User: A glutamate on a helix is the most distinctive residue of this site on a WYL domain-containing protein from Geomicrobium. How does the starting nanobody meet it?

Target, possibly a single domain of the protein: MQTILENSCVKRQKLCMIYKSESGNFTKRVVLIQTYDDRLINAWCFKSQAYRRFLRKNILAIEPVNTYG

Starting nanobody: EVQLLESGGGLVQPGGSLRLSCAASGRTSSIKMMGWFRQAPGKGREFVATISWEGGSTYYGDSVKGRFTISRDNSKNTAYLQMNSLRAEDTAVYYCAAAPYYSARYYATSPYTYWGQGTQVTVSS

The predicted pose of the binder on its target:
């Protein structure tokens, strides 16, 4: 988890994230991490074309996306 | 609250070496990145190096790559900057800086909430 977040944040690796909303629904998002700490992630969400805040505890899955391969 | 105390600056000849230290105290568990910026007279603060506190990854400004090495000792809450092959252009006040979060803008001053007072490094024959 930490290496994945750091690579996105510093090396601009896109991530695919499965996120549990407050309603309990799961969403799939492609993001680029802008900042993060132990509780929160602030990331550019490509679907929304906006920065969004994500609670780390609500992330069910996250993995790198290869933009060209 | 975090306080940063720098040491190790001084006068050195071209080609010489110095090692800077930055000791953190206070709420040090909040530190996520710790690094160095420098400011020469009449210039803005230039990014030198930063280290990811938990992961240990290091990042360098282009002007210092290959000559400077940043490291940390988590048990002492201290970051070190080993400066080798010093040049006149490295003359500046060196500021230690720390951030309470990881940031994509690790090379900019804005993420860094905590700053030391600066230590002078002078490279002159």
């Amino acid at each position: 988890m930490q290496t994945i977040l750091e690579n996105s944040c510093v090396k601009r690796q896109k991530l695919c994230m499965i996120y549990k909303s407050e309603s309990g629904n799961f969403t799939k998002r492609v993001v680029l991490i802008q900042t993060y700490d132990d509780r929160l992630i602030n990331a550019w969400c490509f679907k929304s074309q906006a920065y969004r805040r994500f609670l780390r505890k609500n992330i069910l899955a996250i993995e790198p996306v290869n933009t060209y391969g | 609250e975090v306080q940063l105390l720098e040491s190790g600056g001084g006068l050195v000849q071209p080609g010489g070496s110095l090692r800077l230290s930055c000791a953190a105290s206070g709420r040090t568990s909040s530190i996520k990145m710790m690094g160095w910026f420098r400011q020469a007279p009449g210039k803005g603060r230039e990014f030198v190096a930063t280290i990811s506190w938990e992961g240990g990854s290091t990042y360098y400004g282009d002007s210092v790559k290959g000559r400077f090495t940043i490291s940390r000792d988590n048990s002492k809450n201290t970051a070190y900057l080993q400066m080798n092959s010093l040049r006149a252009e490295d003359t500046a006040v060196y500021y230690c800086a720390a951030a309470p979060y990881y940031s994509a803008r690790y090379y900019a001053t804005s993420p860094y909430t905590y700053w030391g007072q600066g230590t002078q490094v002078t490279v002159s024959s």

Model: That glutamate is E6, numbering each chain sequentially, with no antibody scheme. Every structure and effect here is a prediction, and none rests on a binding measurement.

In the binder's CDR2 loop, S52, S57 and Y59 hydrogen-bond to target E6, and Y59 also rests against target V10. In CDR3, Y102 and A104 form backbone-to-backbone hydrogen bonds with target strand residues Y36 and Q34, while Y101 lies against target T35 and Y106 against V10. In CDR1, K32 makes a salt bridge with target D38. Each step is compared with the parent, the best design up to that point.

User: What does S52K/S57R in CDR2 do?

Model: Predicted affinity falls sharply, so the parent stays. Both serines hydrogen-bond to target E6, whereas the variant has no reliable placement. Positive charges might seem to suit a glutamate, but these long side chains may not fit where serines do. Neither substitution can be blamed individually.

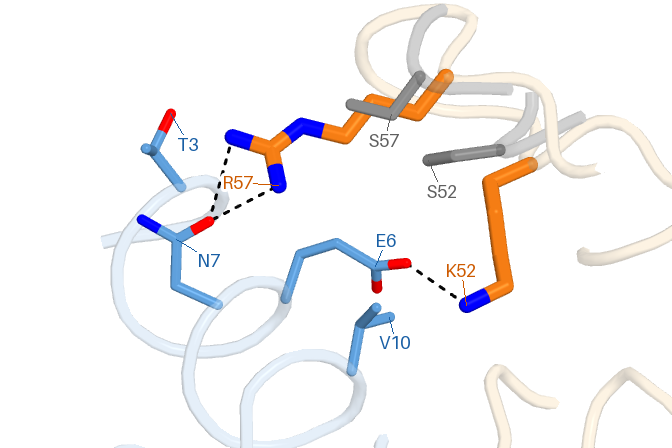
S52K/S57R is shown near target T3, E6, N7 and V10, with old side chains gray, new ones orange and target residues blue. Here and below, any dashes link polar atoms that lie close in one sampled model; a bond that most other predictions lack is treated as absent in the text.

User: And S52N?

Model: It is predicted to be helpful, and the variant becomes the parent. Like serine, asparagine hydrogen-bonds to target E6. Its amide may meet the carboxylate more comfortably here, though the contact itself doesn't explain the gain.

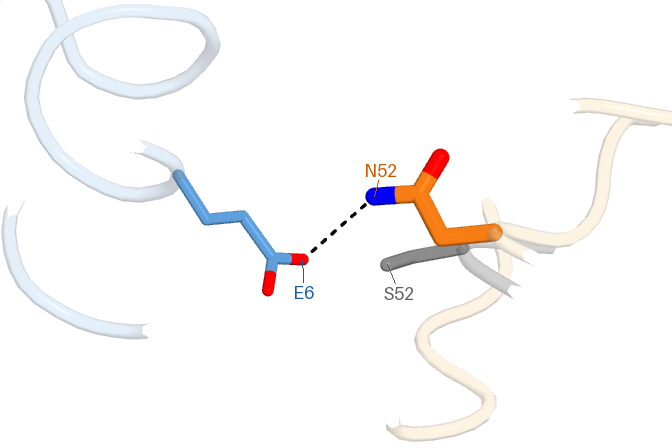
S52N is shown beside target E6.

User: What about G55L, in the same loop?

Model: Predicted affinity is about unchanged, and the parent keeps its glycine. That glycine has no steady contact, while leucine lies against target Q2 and E6. Binder S57 loses its hydrogen bond to E6, so the gain and loss may cancel.

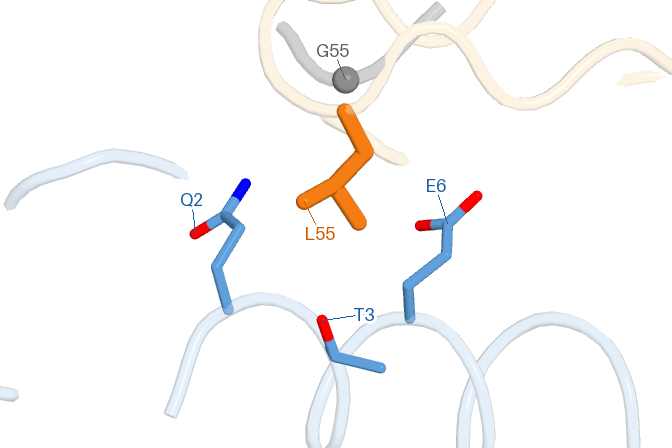
G55L is shown with target Q2, T3 and E6.

User: How does A104T in CDR3 fare?

Model: The variant is much less likely to bind, by the model, and is dropped. Alanine nestles against target C9 and Q34 while its backbone bonds to that of Q34. With threonine, no convincing complex emerges. A branched side chain probably needs more room than this close approach allows.

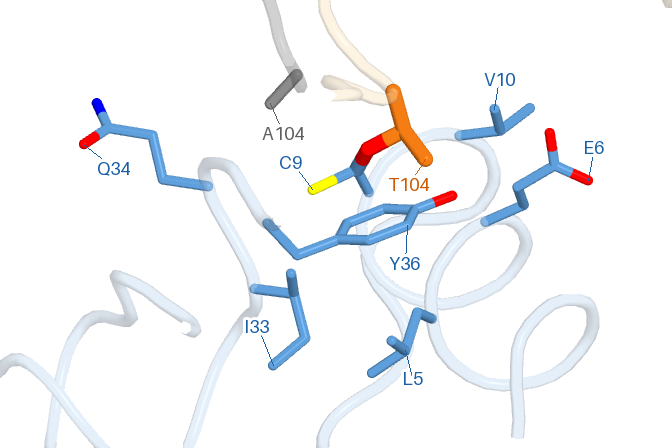
A104T is shown among target residues including C9, V10, I33 and Q34.

User: Suppose the next step is G55L/P100T, spanning CDR2 and CDR3.

Model: The modelled interaction gets stronger, and both substitutions join N52 in the parent. Leucine again meets target Q2 and E6, and binder S57 again loses its bond to E6. Position 100 only grazes target D37, as either proline or threonine. Since G55L alone is neutral, P100T appears to make the difference, by itself or together with leucine. Replacing proline might relax the loop, but the contacts offer no explanation.

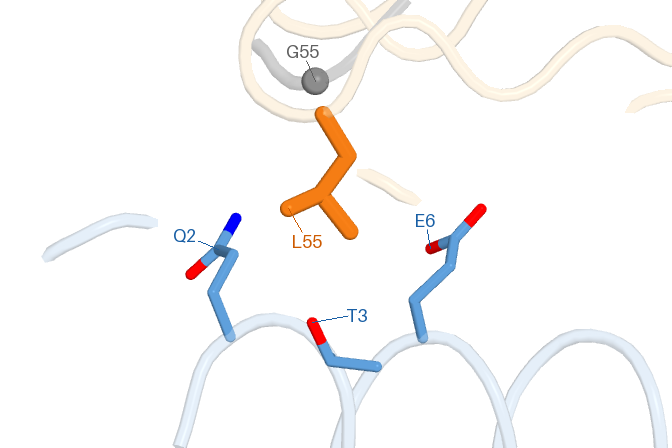
G55L is shown against target Q2, T3 and E6.

User: What follows from E54T/L55G in CDR2?

Model: Predicted affinity falls, and the pair is not kept. In the parent, E54 touches and hydrogen-bonds to target Q2, and L55 covers Q2 and E6. Neither replacement holds a steady contact. Restoring binder S57's bond to E6 and removing a negative charge near target D38 apparently fail to compensate.

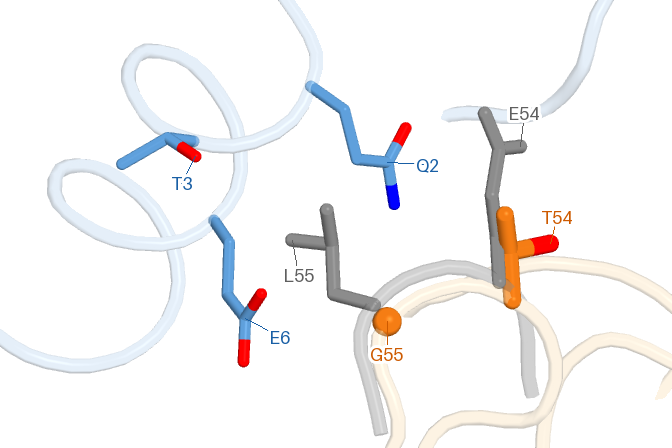
E54T/L55G is shown near target Q2, T3 and E6.

User: And E54T/L55Y?

Model: This pair is predicted to be very harmful, so the parent stands. Threonine again gives up the glutamate's contacts with target Q2. Tyrosine reaches Q2 but lacks leucine's contact with target E6, although binder S57 regains its bond there. The only difference from the previous step is at 55, suggesting that beside T54 a bulky ring fits worse than no side chain.

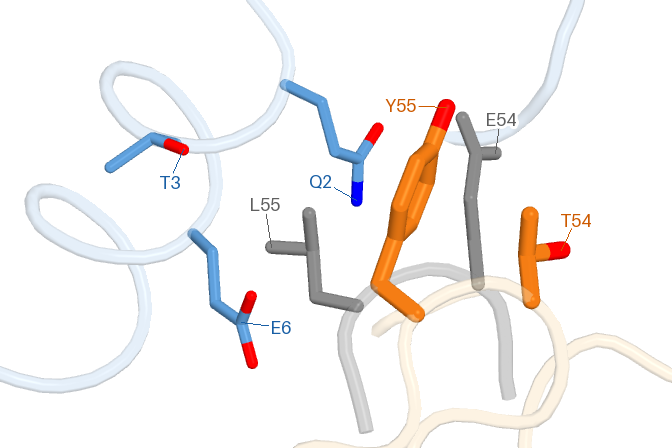
E54T/L55Y is shown with target Q2, T3 and E6.

User: What happens with N52D?

Model: The modelled interaction gets far weaker, and N52 stays. Asparagine hydrogen-bonds to target E6, but the aspartate variant cannot be placed with confidence. The side chains are similar in size, so the likely cause is exchanging a hydrogen-bond donor for a negative charge beside another carboxylate.

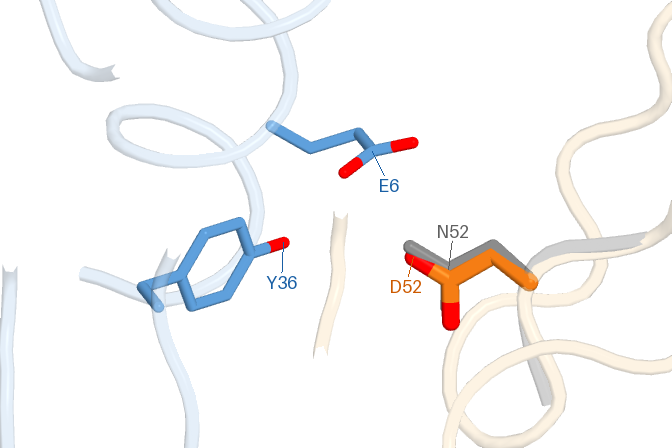
N52D is laid onto the parent's pose beside target E6 and Y36.

User: How about E54L?

Model: It is predicted to be harmless, but brings no gain and is not adopted. Leucine still leans on target Q2, while both the hydrogen bond to Q2 and the like charge near target D38 disappear. Those changes may offset each other, or touching Q2 may be enough.

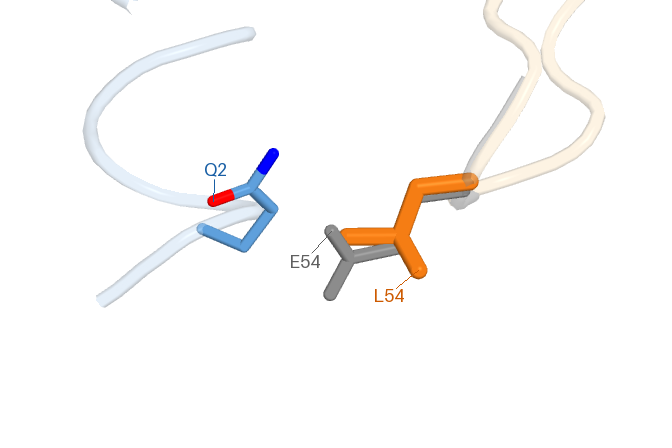
E54L is shown next to target Q2.

User: Next door, what does L55N do?

Model: The variant is less likely to bind, by the model, so leucine remains. Asparagine trades leucine's packing against target Q2 and E6 for a hydrogen bond to E6, and binder S57's bond to E6 returns. Polar groups must shed water to form such bonds, which may make them worth less here than a nonpolar cover.

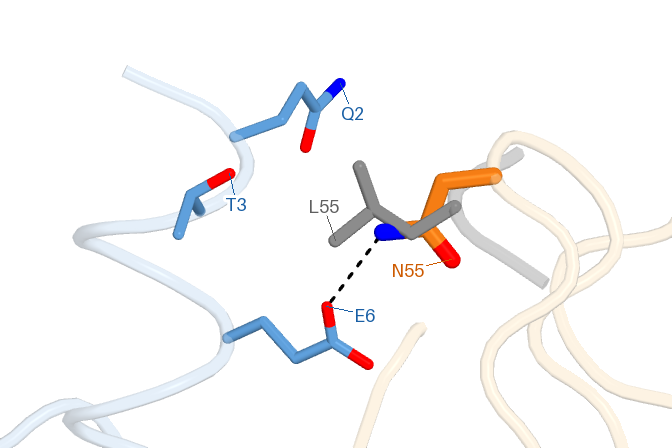
L55N is shown alongside target Q2, T3 and E6.

User: What if N52S restores the original serine?

Model: Predicted affinity holds about level, and the parent keeps N52. Either residue hydrogen-bonds to target E6. With serine, binder S57 also bonds to E6 and binder L55 gains contact with target T3. These additions may explain why asparagine's earlier advantage doesn't show in this background.

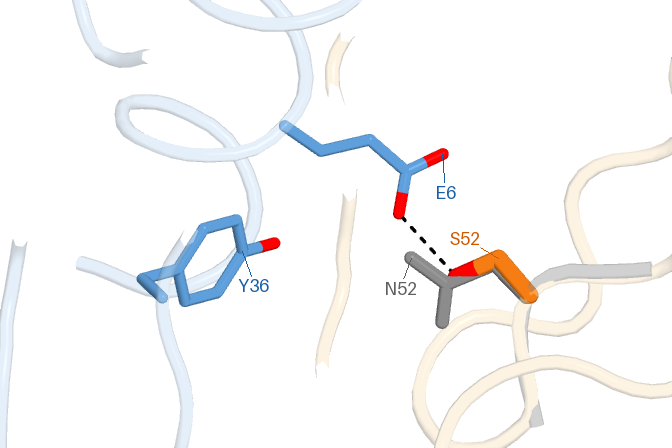
N52S is shown with target E6 and Y36.

User: What comes of K32S/A104F, in CDR1 and CDR3?

Model: Predicted affinity falls steeply, and neither substitution is kept. The parent's K32 pairs with target D38, and A104 sits against target C9 and Q34, but the variant finds no dependable binding arrangement. Serine cannot form the salt bridge, and phenylalanine probably crowds the strand. Crowding would agree with A104T, though this step cannot separate the two effects.

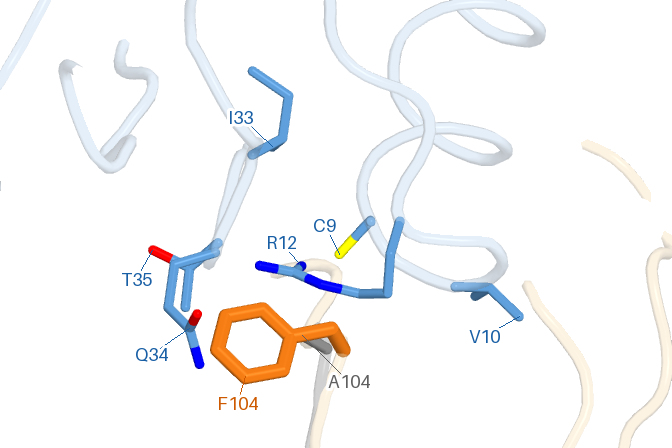
A104F is laid onto the parent's pose near target residues including C9, V10, I33 and Q34.

User: And L55Y by itself?

Model: It is predicted to be harmful and is set aside. Tyrosine keeps leucine's contact with target Q2 but not with E6. Binder N52 also loses its bond to E6, and binder E54 its packing against Q2, as though the ring disturbs its neighbours. The loss is smaller than with E54T/L55Y, suggesting that E54T adds a cost in that pair.

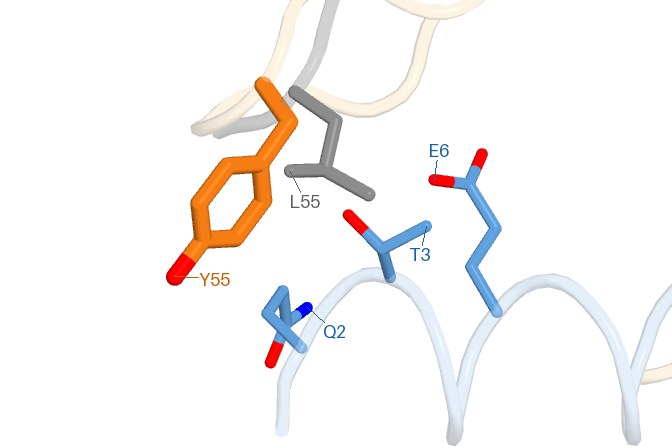
L55Y is shown near target Q2, T3 and E6.

User: Back in CDR3, what does S103K do?

Model: By the model, binding becomes far less likely, so serine stays. It only brushes target C9, Q34 and T35, yet the lysine variant has no trustworthy pose. Position 103 lies between the binder residues that pair with the target strand, where a long, charged side chain may be hard to accommodate.

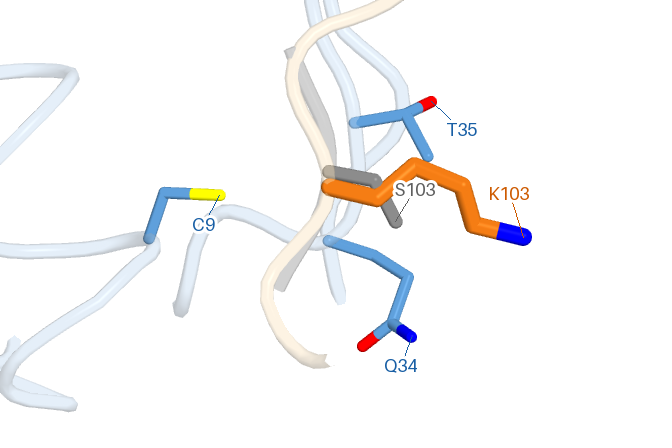
S103K is shown with target C9, Q34 and T35.

User: What about Y102K, just before it?

Model: The modelled interaction gets weaker, and the parent retains tyrosine. Lysine preserves the backbone bond and packing with target Y36, touches target C9 and E6, and forms a salt bridge with E6. Binder N52 gains a hydrogen bond to Y36, while binder E54 loses its packing against target Q2. The added contacts don't account for a loss, though an aromatic ring may suit Y36 better than a flexible chain.

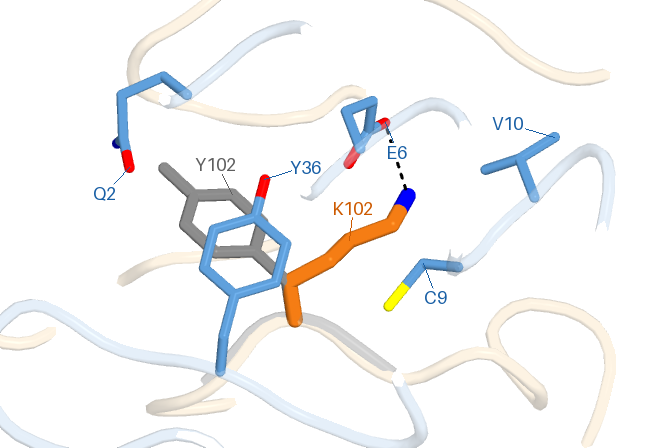
Y102K is shown among target Q2, E6, C9, V10 and Y36.

User: How does Y59F in CDR2 turn out?

Model: It is predicted to be harmless, with no gain to carry forward. Removing the hydroxyl removes a hydrogen bond to target E6, but the ring rests against both E6 and V10, and binder S57 bonds to E6 again. The hydroxyl seems dispensable, perhaps because serine stands in for it.

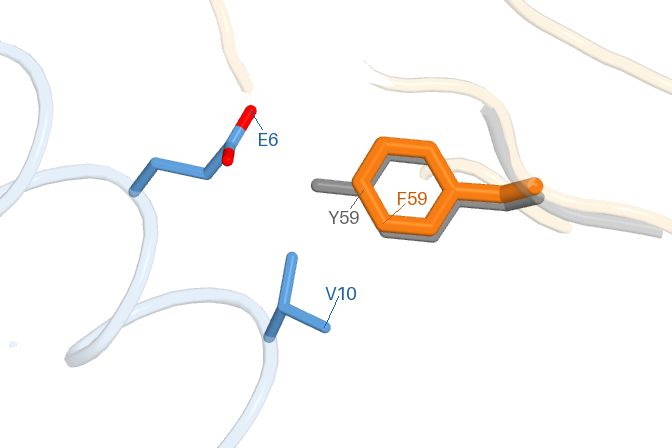
Y59F is shown beside target E6 and V10.

User: What is the effect of Y101F/R105Y in CDR3?

Model: The pair is predicted to be strongly harmful, and the parent is unchanged. Phenylalanine lies against target T35 just as tyrosine does. At 105, arginine scarcely reaches target Q34, whereas tyrosine settles against it. Nothing in those contacts explains so large a loss.

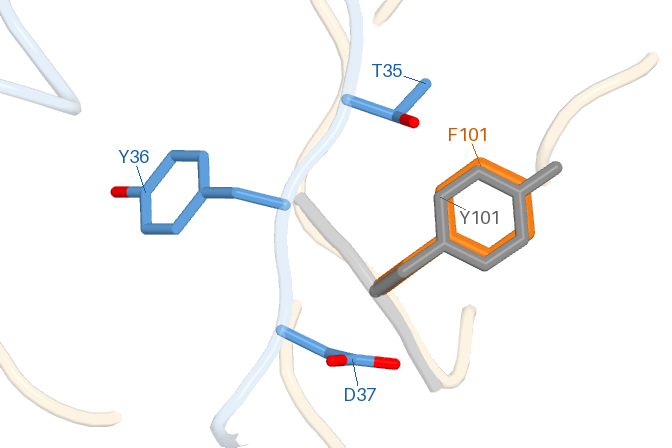
Y101F, from the paired substitution, is shown with target T35, Y36 and D37.

User: And Y101F alone?

Model: The modelled interaction is about as strong as before, so the parent keeps Y101. Either ring contacts target T35, and the hydroxyl appears unnecessary. This points to R105Y as the source of the previous loss, at least alongside F101. Arginine might support the loop's shape or complement the site's negative charge.

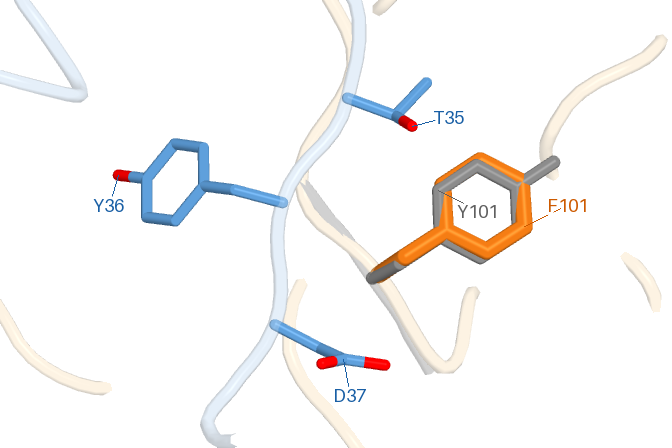
Y101F is shown near target T35, Y36 and D37.

User: What does M33R in CDR1 do?

Model: Predicted affinity rises, and this variant becomes the parent. Methionine makes no consistent contact with the target, whereas arginine forms a salt bridge with target E6. From this position, a long, positive side chain can apparently reach the carboxylate while leaving the surrounding contacts in place.

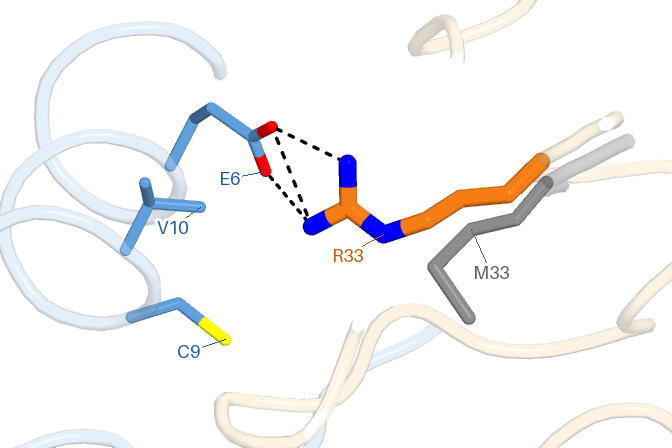
M33R is shown with target E6, C9 and V10.

User: Which design comes out best overall?

Model: It is the one carrying M33R/S52N/G55L/P100T. Its interface is modelled with confidence, and it is predicted to be much more likely to bind than the starting nanobody.

Its sequence is: EVQLLESGGGLVQPGGSLRLSCAASGRTSSIKRMGWFRQAPGKGREFVATINWELGSTYYGDSVKGRFTISRDNSKNTAYLQMNSLRAEDTAVYYCAAATYYSARYYATSPYTYWGQGTQVTVSS

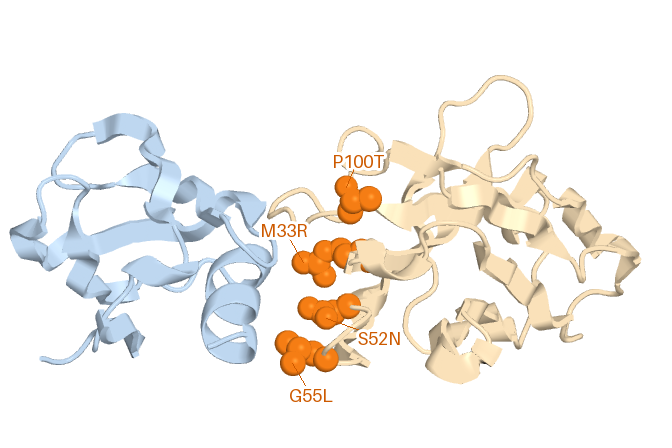
The whole final complex is shown with the target pale blue, the binder pale orange and the side chains that differ from the start as orange spheres.

User: So what does this target want from a binder?

Model: The predictions favor surrounding target E6 with hydrogen-bond donors and a well-placed positive charge: arginine at binder position 33 and a small, neutral donor, asparagine or serine, at 52. Nearby, they favor glutamate or leucine at 54 to touch target Q2, and leucine over asparagine or tyrosine at 55. Leucine's gain over the original glycine appears only in company with P100T, for reasons the contacts leave open.

Along the target strand, they favor backbone pairing through binder Y102 and A104, with small residues at 103 and 104 and arginine retained at 105. Tyrosine or phenylalanine serves at 59 and 101, against target V10 and T35. The best design also keeps binder K32 paired with target D38 and binder Y106 against V10, though no step isolates either.

The predictions argue against a negative charge at 52, long basic residues at 52 and 57 together, extra bulk at 103 or 104, lysine at 102, and probably threonine at 54 and tyrosine at 105. An added bond to target E6 is not enough in itself: the model seems to favor it only when the rest of the interface keeps its fit.